# Design review: a nanobody against a Lactobacillaceae FMN reductase-like protein

## The starting design and its site

The starting design was a 115-residue nanobody (VHH) modelled against an NADPH-dependent FMN reductase-like domain-containing protein from Lactobacillaceae. Every structure and every effect on binding described here was computed, and none was measured in a laboratory.

Target sequence: MIKIEIIFVNASQNKSGNTSRMGEKYLQGKAYEQMNLVDYKIYQLNQNYSDDQFEQAFSQLNKADWIVLGTPVYWHDMSAYLKTLLERLSQDSHFDDLSGKRISVLIQGSDPSDTIKPVTNIIKRFANSARMEFVDAMEDF

Starting nanobody: QLQLVESGGGLVQAGGSMRLSCAASRNFKNTAMGWHRQAPGKQRELVAKIFGKRTTYADSVKGRFTISRDNTKNTVYLQMNSLKVEDTAVYYCAAVDLNGVEVYWGQGTQVTVSS

Modelled complex:
Amino acid sequence: MIKIEIIFVNASQNKSGNTSRMGEKYLQGKAYEQMNLVDYKIYQLNQNYSDDQFEQAFSQLNKADWIVLGTPVYWHDMSAYLKTLLERLSQDSHFDDLSGKRISVLIQGSDPSDTIKPVTNIIKRFANSARMEFVDAMEDF
Amino acid sequence: QLQLVESGGGLVQAGGSMRLSCAASRNFKNTAMGWHRQAPGKQRELVAKIFGKRTTYADSVKGRFTISRDNTKNTVYLQMNSLKVEDTAVYYCAAVDLNGVEVYWGQGTQVTVSS
């Protein structure tokens, strides 16, 4: 039957921590797949190593209609896992394949945080550049 | 309430072509829309899905059917080429609500392919 394919991208070092629980709450009542970035070797721009797993991660992202990013606050920002993914996506030859997908960002951490607005703005700008629809940004529940 | 209205069905000879249309009562560009069909005595099956620019097809129609969307008219189309007798079914337009929980259905339109 027709459905919206959802992937939750967990950018925490902890696969089953507060960020993952935030994703469960946000997506309550919906079927979704989870991708834990900590399980992938995604190297930084121009770090060309044979065990790089970016294409593997991209293949999973590209199956989804709706990408829900979950990041803890690490040092007043999104996690480096997430930042590295975004940088690699923006220069990937498949960047246009993201067009038309939904994107949400969940930011887990202290409240109030000096991180929520800057991270949200980055995701909004990423979505605009990729011609994705930004749905919402949610902070710690 | 979202309403979906199909049109374009009817009788066609095998090898022929037909285009189905599904008009939505409001903008639906940011969700999954598509076509299902139900042949006599069979379960309803997904034929084609569109979400944004991405399309998916049942193996039985791949290469013969094309789904498309006109967002200015809130309309989804199914172009059916090289029709076979086994394509005979009631075709239903479907849309998933924006929360991804409920499916909205049109009334269905009969497609009959004669040999």

Numbering runs sequentially along each chain and follows no antibody scheme.

The nanobody sat over the target's N-terminus and the residues folded beside it. Binder Ala32, His36, Lys49, Val96 and Val103 surrounded target Ile2, while binder Trp105 lay against target Met1. Binder His36 and Lys49 also hydrogen-bonded to the backbone of that segment. Binder Phe51 rested on target Ile4, Asp65 and Arg102, and binder Lys49 and Arg54 formed salt bridges with the same aspartate.

Each trial applied one or more mutations to the template, meaning the best design up to that point. All mutations were in the binder.

## CDR3 beside target Ile4 and Lys30

In trial 1, the binder underwent p.Asp97Val and p.Asn99Trp, and its complex with the target was predicted to form far less readily. Binder Asp97 had only grazed target Ile4, as binder Asn99 had target Lys30. The variant could not be placed reliably, so its contacts were unknown. Replacing small polar residues with hydrophobic ones may have disturbed the loop, but neither mutation could be singled out. The template was unchanged.

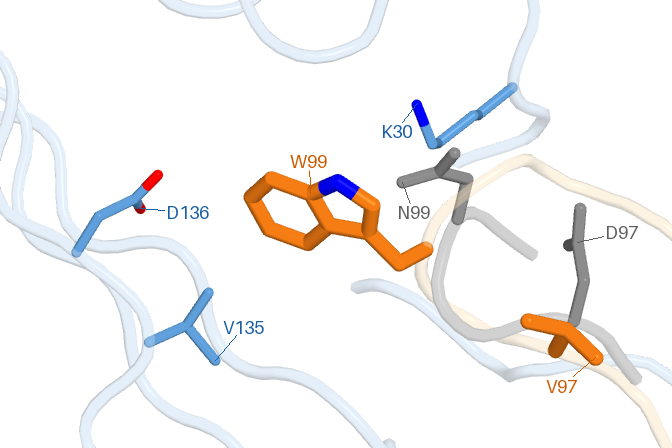
Mutations p.Asp97Val and p.Asn99Trp laid onto the earlier pose, with old side chains in gray, new ones in orange, and target Lys30, Val135 and Asp136 in blue. Each close-up shows one of several predicted models, with close polar atoms joined by dashes; the discussion ignores those that don't recur across predictions.

## CDR1 and CDR2 around target Asp65 and Arg102

Applied to the template in trial 2, p.Asn30Asp with p.Phe51Tyr was modelled as roughly binding-neutral. Binder Asn30 had hydrogen-bonded to target Arg102 and Glu133, whereas Asp30 made a salt bridge with Arg102 and lost touch with Glu133. Binder Tyr51 kept the phenylalanine's packing and added a hydrogen bond to target Arg102, and binder Arg54 gained contact with target Gly100. Gains and losses may have cancelled, and neither mutation was kept.

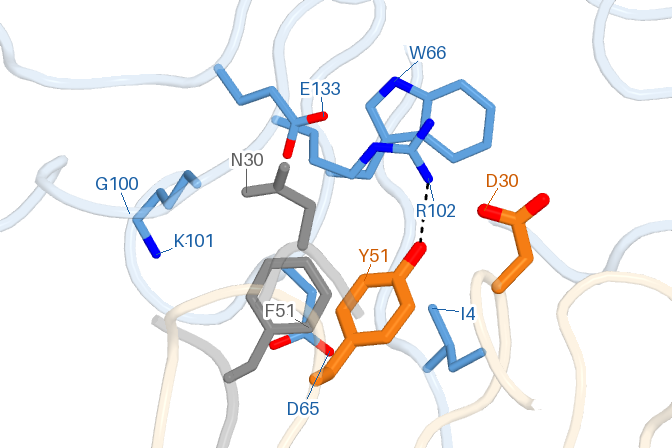
Mutations p.Asn30Asp and p.Phe51Tyr with target Ile4, Asp65, Arg102 and Glu133.

Relative to the template, the p.Phe51Asn and p.Lys53Glu variant of trial 3 was expected to bind far worse. It had no dependable placement on the target. Reversing the charge of binder Lys53 could in principle have relieved its repulsion from target Arg131, but the variant also lacked the ring that had covered target Ile4, Asp65 and Arg102. That loss was a plausible cause, though it was not tested alone. The pair was dropped.

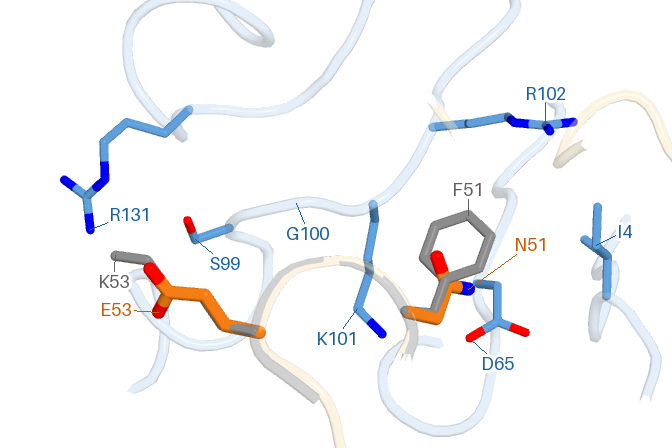
Mutations p.Phe51Asn and p.Lys53Glu laid onto the earlier pose, near target Ile4, Asp65, Arg102 and Arg131.

When the binder underwent p.Phe51Arg and p.Arg54Lys in trial 4, the complex was computed to form far less readily. No trustworthy arrangement emerged. Lysine preserved the charge at binder position 54, while arginine at 51 put a positive group where an aromatic ring had met target Ile4 and Arg102. This again suggested a need for the ring, without isolating it, and the starting design remained the template.

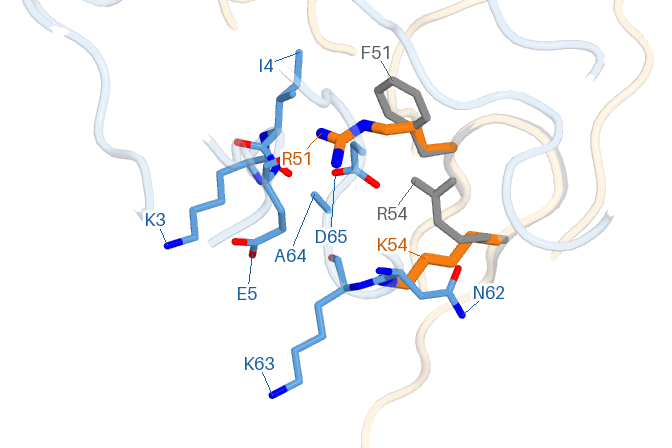
Mutations p.Phe51Arg and p.Arg54Lys laid onto the earlier pose, near target Lys3, Ile4, Glu5 and Asp65.

In trial 5, applying p.Met33Gly and p.Arg54Asn to the template favored predicted binding. Binder position 33 only skirted target Ile2, before and after. Binder Arg54 had paired with target Asp65 at the price of lying near the positive target Lys101. The neutral Asn54 hydrogen-bonded to that aspartate and still rested against the lysine, which probably relieved the repulsion. Binder Leu98 also gained packing against target Lys30, and binder Asn99 a hydrogen bond to it. Both mutations were carried forward, their separate effects unresolved by this trial.

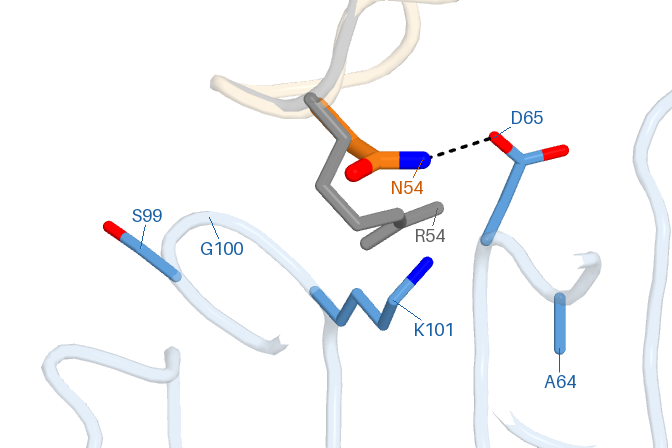
Mutation p.Arg54Asn near target Asp65, Gly100 and Lys101, with the old binder laid onto the new pose.

## CDR1 and CDR3 along the target's N-terminal segment

Compared with this new template, a binder carrying p.Asn30Thr and p.Val96Thr was predicted in trial 6 to bind far worse. Binder Asn30 had hydrogen-bonded to target Arg102, and binder Val96 had lain across target Ile2, Lys3 and Ile4. The variant's position was too uncertain to show what replaced those contacts. Threonine resembles valine in shape, but its hydroxyl may have been costly to bury between isoleucines, and the change at 30 could also have contributed. Neither was retained.

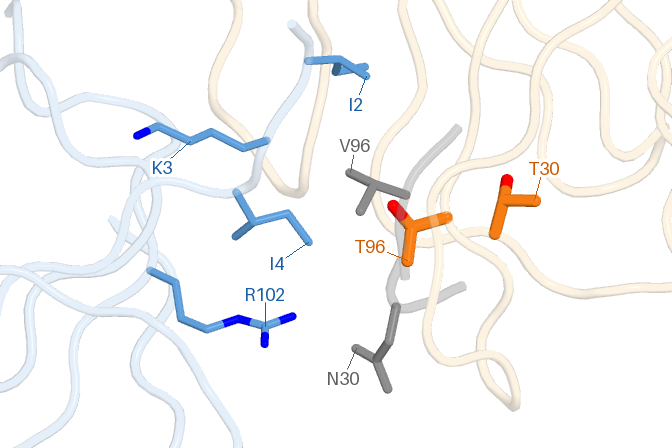
Mutations p.Asn30Thr and p.Val96Thr laid onto the earlier pose, with target Ile2, Lys3, Ile4 and Arg102.

With p.Leu98Ile and p.Asn99Asp in trial 7, the complex was expected to form more readily. Binder Ile98 touched target Ile4, Lys30 and Trp66, just as the leucine had. Binder Asp99 turned a hydrogen bond with target Lys30 into a salt bridge. The charge pairing was the more visible explanation, although isoleucine's branching might also have fitted better. Both mutations joined the template.

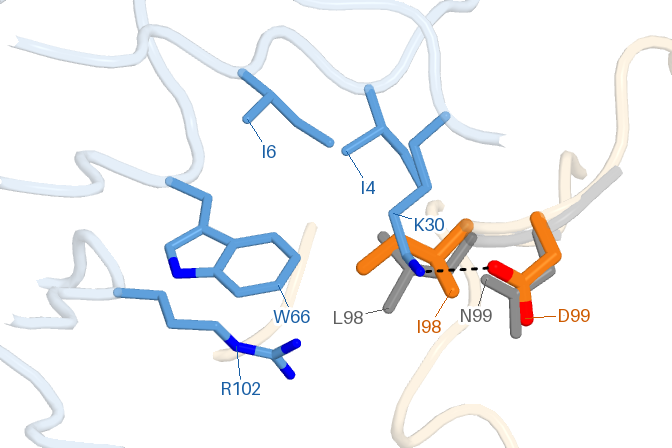
Mutations p.Leu98Ile and p.Asn99Asp with target Ile4, Ile6, Lys30 and Trp66.

Introduced together in trial 8, p.Gly34Val and p.Ile98Leu strongly disfavored modelled binding. Binder Gly34 had made only marginal contact with target Ile2, and the variant gave no reliable complex. Because earlier templates had accommodated Leu98, suspicion fell on Val34, which may have lacked room or distorted the backbone. The template kept Gly34 and Ile98.

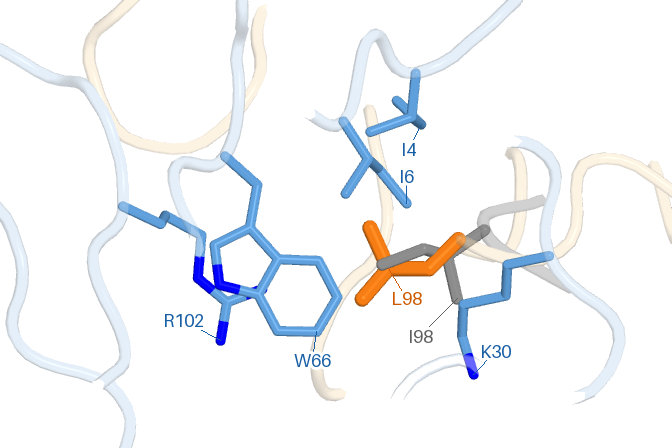
Mutation p.Ile98Leu with target Ile4, Ile6, Lys30 and Trp66.

## CDR2 against target Asp65, Gly100 and Lys101

Relative to the template, p.Asn54Arg alone was predicted in trial 9 to bind worse. Binder Asn54 had hydrogen-bonded to target Asp65 and shared a backbone-to-backbone hydrogen bond with target Gly100. Arginine regained the salt bridge with Asp65 and reached the backbone of target Asn62, but it lost the Gly100 bond and again brought positive charge near target Lys101. Those costs apparently outweighed the salt bridge, supporting a role for Asn54 in trial 5. The asparagine stayed.

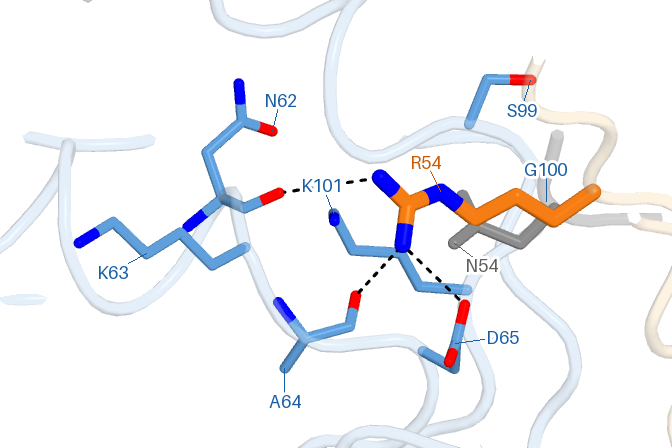
Mutation p.Asn54Arg with target Asn62, Asp65, Gly100 and Lys101.

When the binder underwent p.Asn54Met in trial 10, the complex was computed to form far less readily. The variant could not be positioned with any certainty. Methionine is uncharged but cannot donate a side-chain hydrogen bond to target Asp65, so avoiding repulsion seemed insufficient without a polar partner for that aspartate. The mutation was discarded.

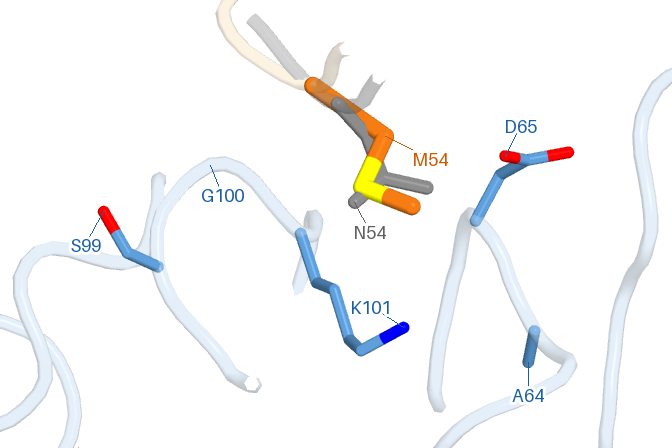
Mutation p.Asn54Met with target Asp65, Gly100 and Lys101.

Applied in trial 11, p.Lys53Gln was about neutral for predicted binding. Binder Lys53 had by then only brushed target Gly100, and glutamine settled more closely against it. Neither the added contact nor the lost charge seemed to matter much, and the template kept its lysine.

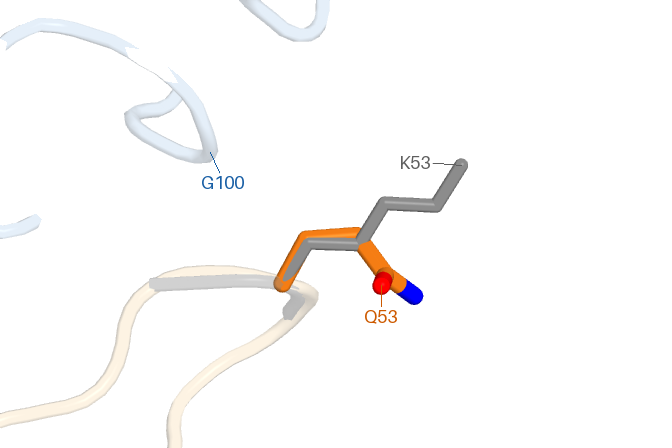
Mutation p.Lys53Gln beside target Gly100.

## CDR1 near target Ile2 and Arg102

Against the template, the p.Gly33Leu variant of trial 12 was expected to bind about the same. Glycine and leucine alike scarcely reached target Ile2, as had been true of the original methionine. The position appeared tolerant of size, which also pointed to Asn54 as the main contributor in trial 5. Gly33 remained.

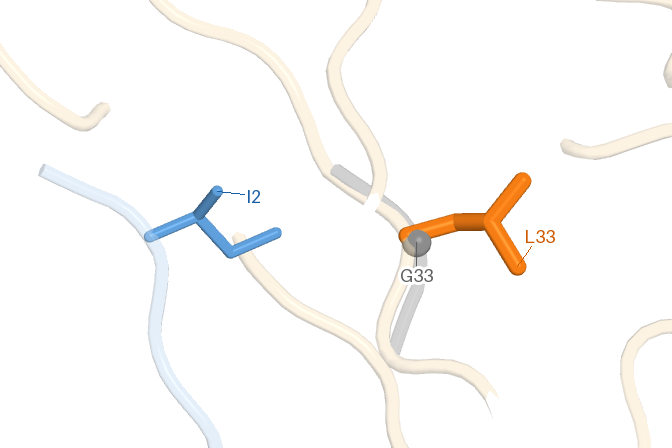
Mutation p.Gly33Leu beside target Ile2.

Once the binder underwent p.Asn30Asp alone in trial 13, the complex was predicted to form more readily. A hydrogen bond to target Arg102 became a salt bridge, probably because aspartate offered a complementary charge in nearly the same shape. The same mutation had brought no net gain in trial 2, where it accompanied Tyr51 and displaced a contact with target Glu133 that the present template lacked. Either difference might have mattered. Asp30 was carried forward.

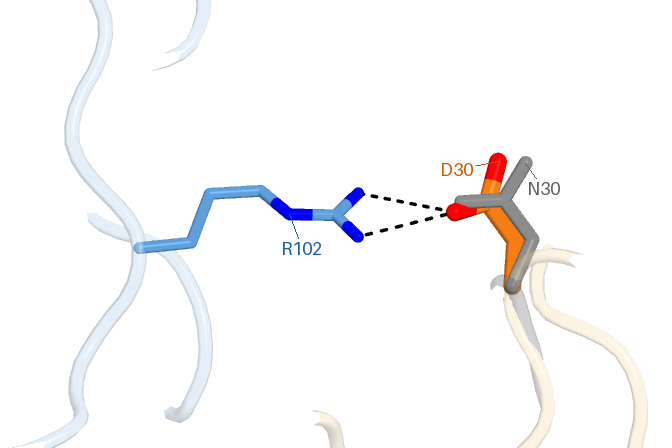
Mutation p.Asn30Asp beside target Arg102.

## The surface around target Ile2 and Ile4, and the CDR2 edge

In trial 14, p.Ala32Ile with p.Asn54Ser strongly disfavored computed binding. Binder Ile32 kept alanine's contacts with target Ile2 and Ile4 and added Lys3, but binder Val96 lost target Lys3 and binder Val103 lost target Met1. Binder Ser54 preserved the hydrogen bonds to target Asp65 and Gly100, while its packing shifted from target Gly100 and Lys101 to Asp65. Crowding at 32, shorter reach at 54 or both could have been responsible, though these modest shifts did not fully explain so large a drop. The template stood.

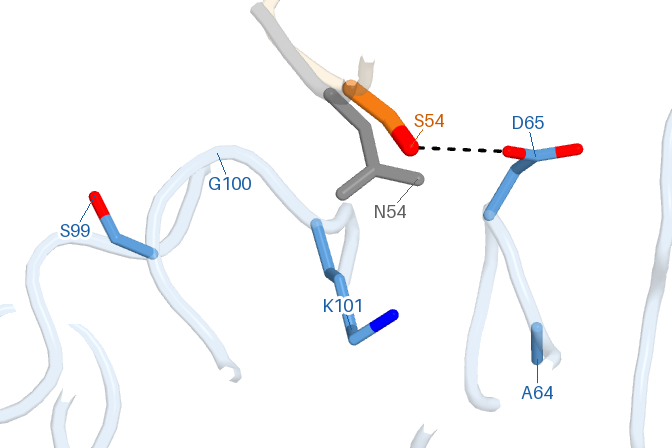
Mutation p.Asn54Ser with target Asp65, Gly100 and Lys101.

Relative to the template, p.Val96Ala with p.Ile98Phe was predicted in trial 15 to bind worse. Binder Ala96 reached only target Ile2, giving up Lys3 and Ile4. Binder Phe98 touched the same target residues as isoleucine had: Ile4, Ile6, Lys30 and Trp66. Nearby, binder Ala32 lost contact with target Ile4, and binder Asp99 lost its salt bridge to target Lys30. A gap at 96 or extra bulk at 98 may have shifted the loop, and neither mutation was adopted.

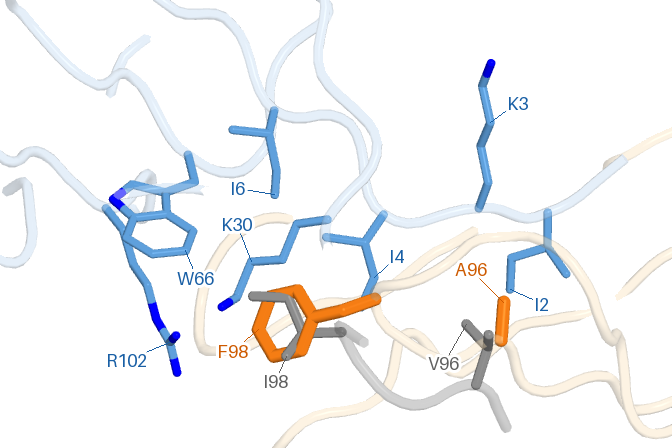
Mutations p.Val96Ala and p.Ile98Phe with target Ile2, Lys3, Ile4, Lys30 and Trp66.

## The whole interface

The best design in the series came from trial 13 and carried p.Asn30Asp, p.Met33Gly, p.Arg54Asn, p.Leu98Ile and p.Asn99Asp. It was predicted to bind far better than the starting design, and its interface was modelled with confidence.

Final nanobody: QLQLVESGGGLVQAGGSMRLSCAASRNFKDTAGGWHRQAPGKQRELVAKIFGKNTTYADSVKGRFTISRDNTKNTVYLQMNSLKVEDTAVYYCAAVDIDGVEVYWGQGTQVTVSS

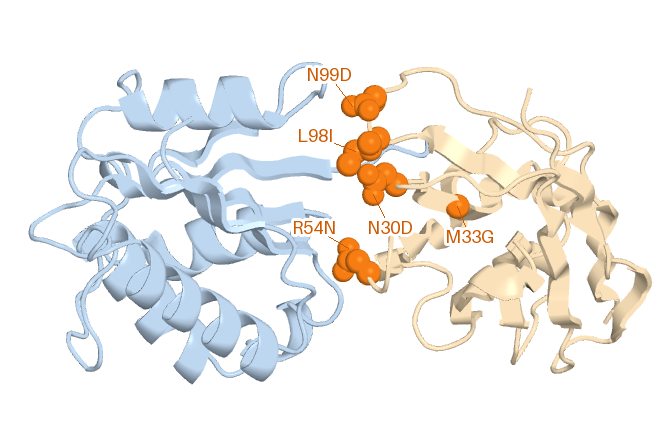
The whole final complex, with the target in pale blue, the binder in pale orange and the side chains that differ from the start as orange spheres.

The predictions favored a closely fitted hydrophobic surface over the target's N-terminal segment. Binder Ala32 and Val96 covered target Ile2 and Ile4, binder Ile98 met target Ile4, Ile6 and Trp66, and an aromatic ring at binder position 51 spanned target Ile4 and Arg102. Binder His36, Leu46, Lys49, Val103 and Trp105 also contacted this segment but were never varied.

Around that core, the predictions favored short polar side chains matched to their neighbours: aspartate at binder position 30 for target Arg102, probably aspartate at 99 for target Lys30, and asparagine at 54 between target Asp65 and Lys101. Binder position 33 tolerated leucine, and 53 tolerated glutamine.

The clearest substitutions to avoid were arginine and methionine at binder position 54, each disfavored on its own. On the less certain evidence of paired mutations, the predictions also argued against removing the ring at 51, shrinking Val96 or making it polar, enlarging 32, 34 or 98, and placing hydrophobic residues at 97 and 99.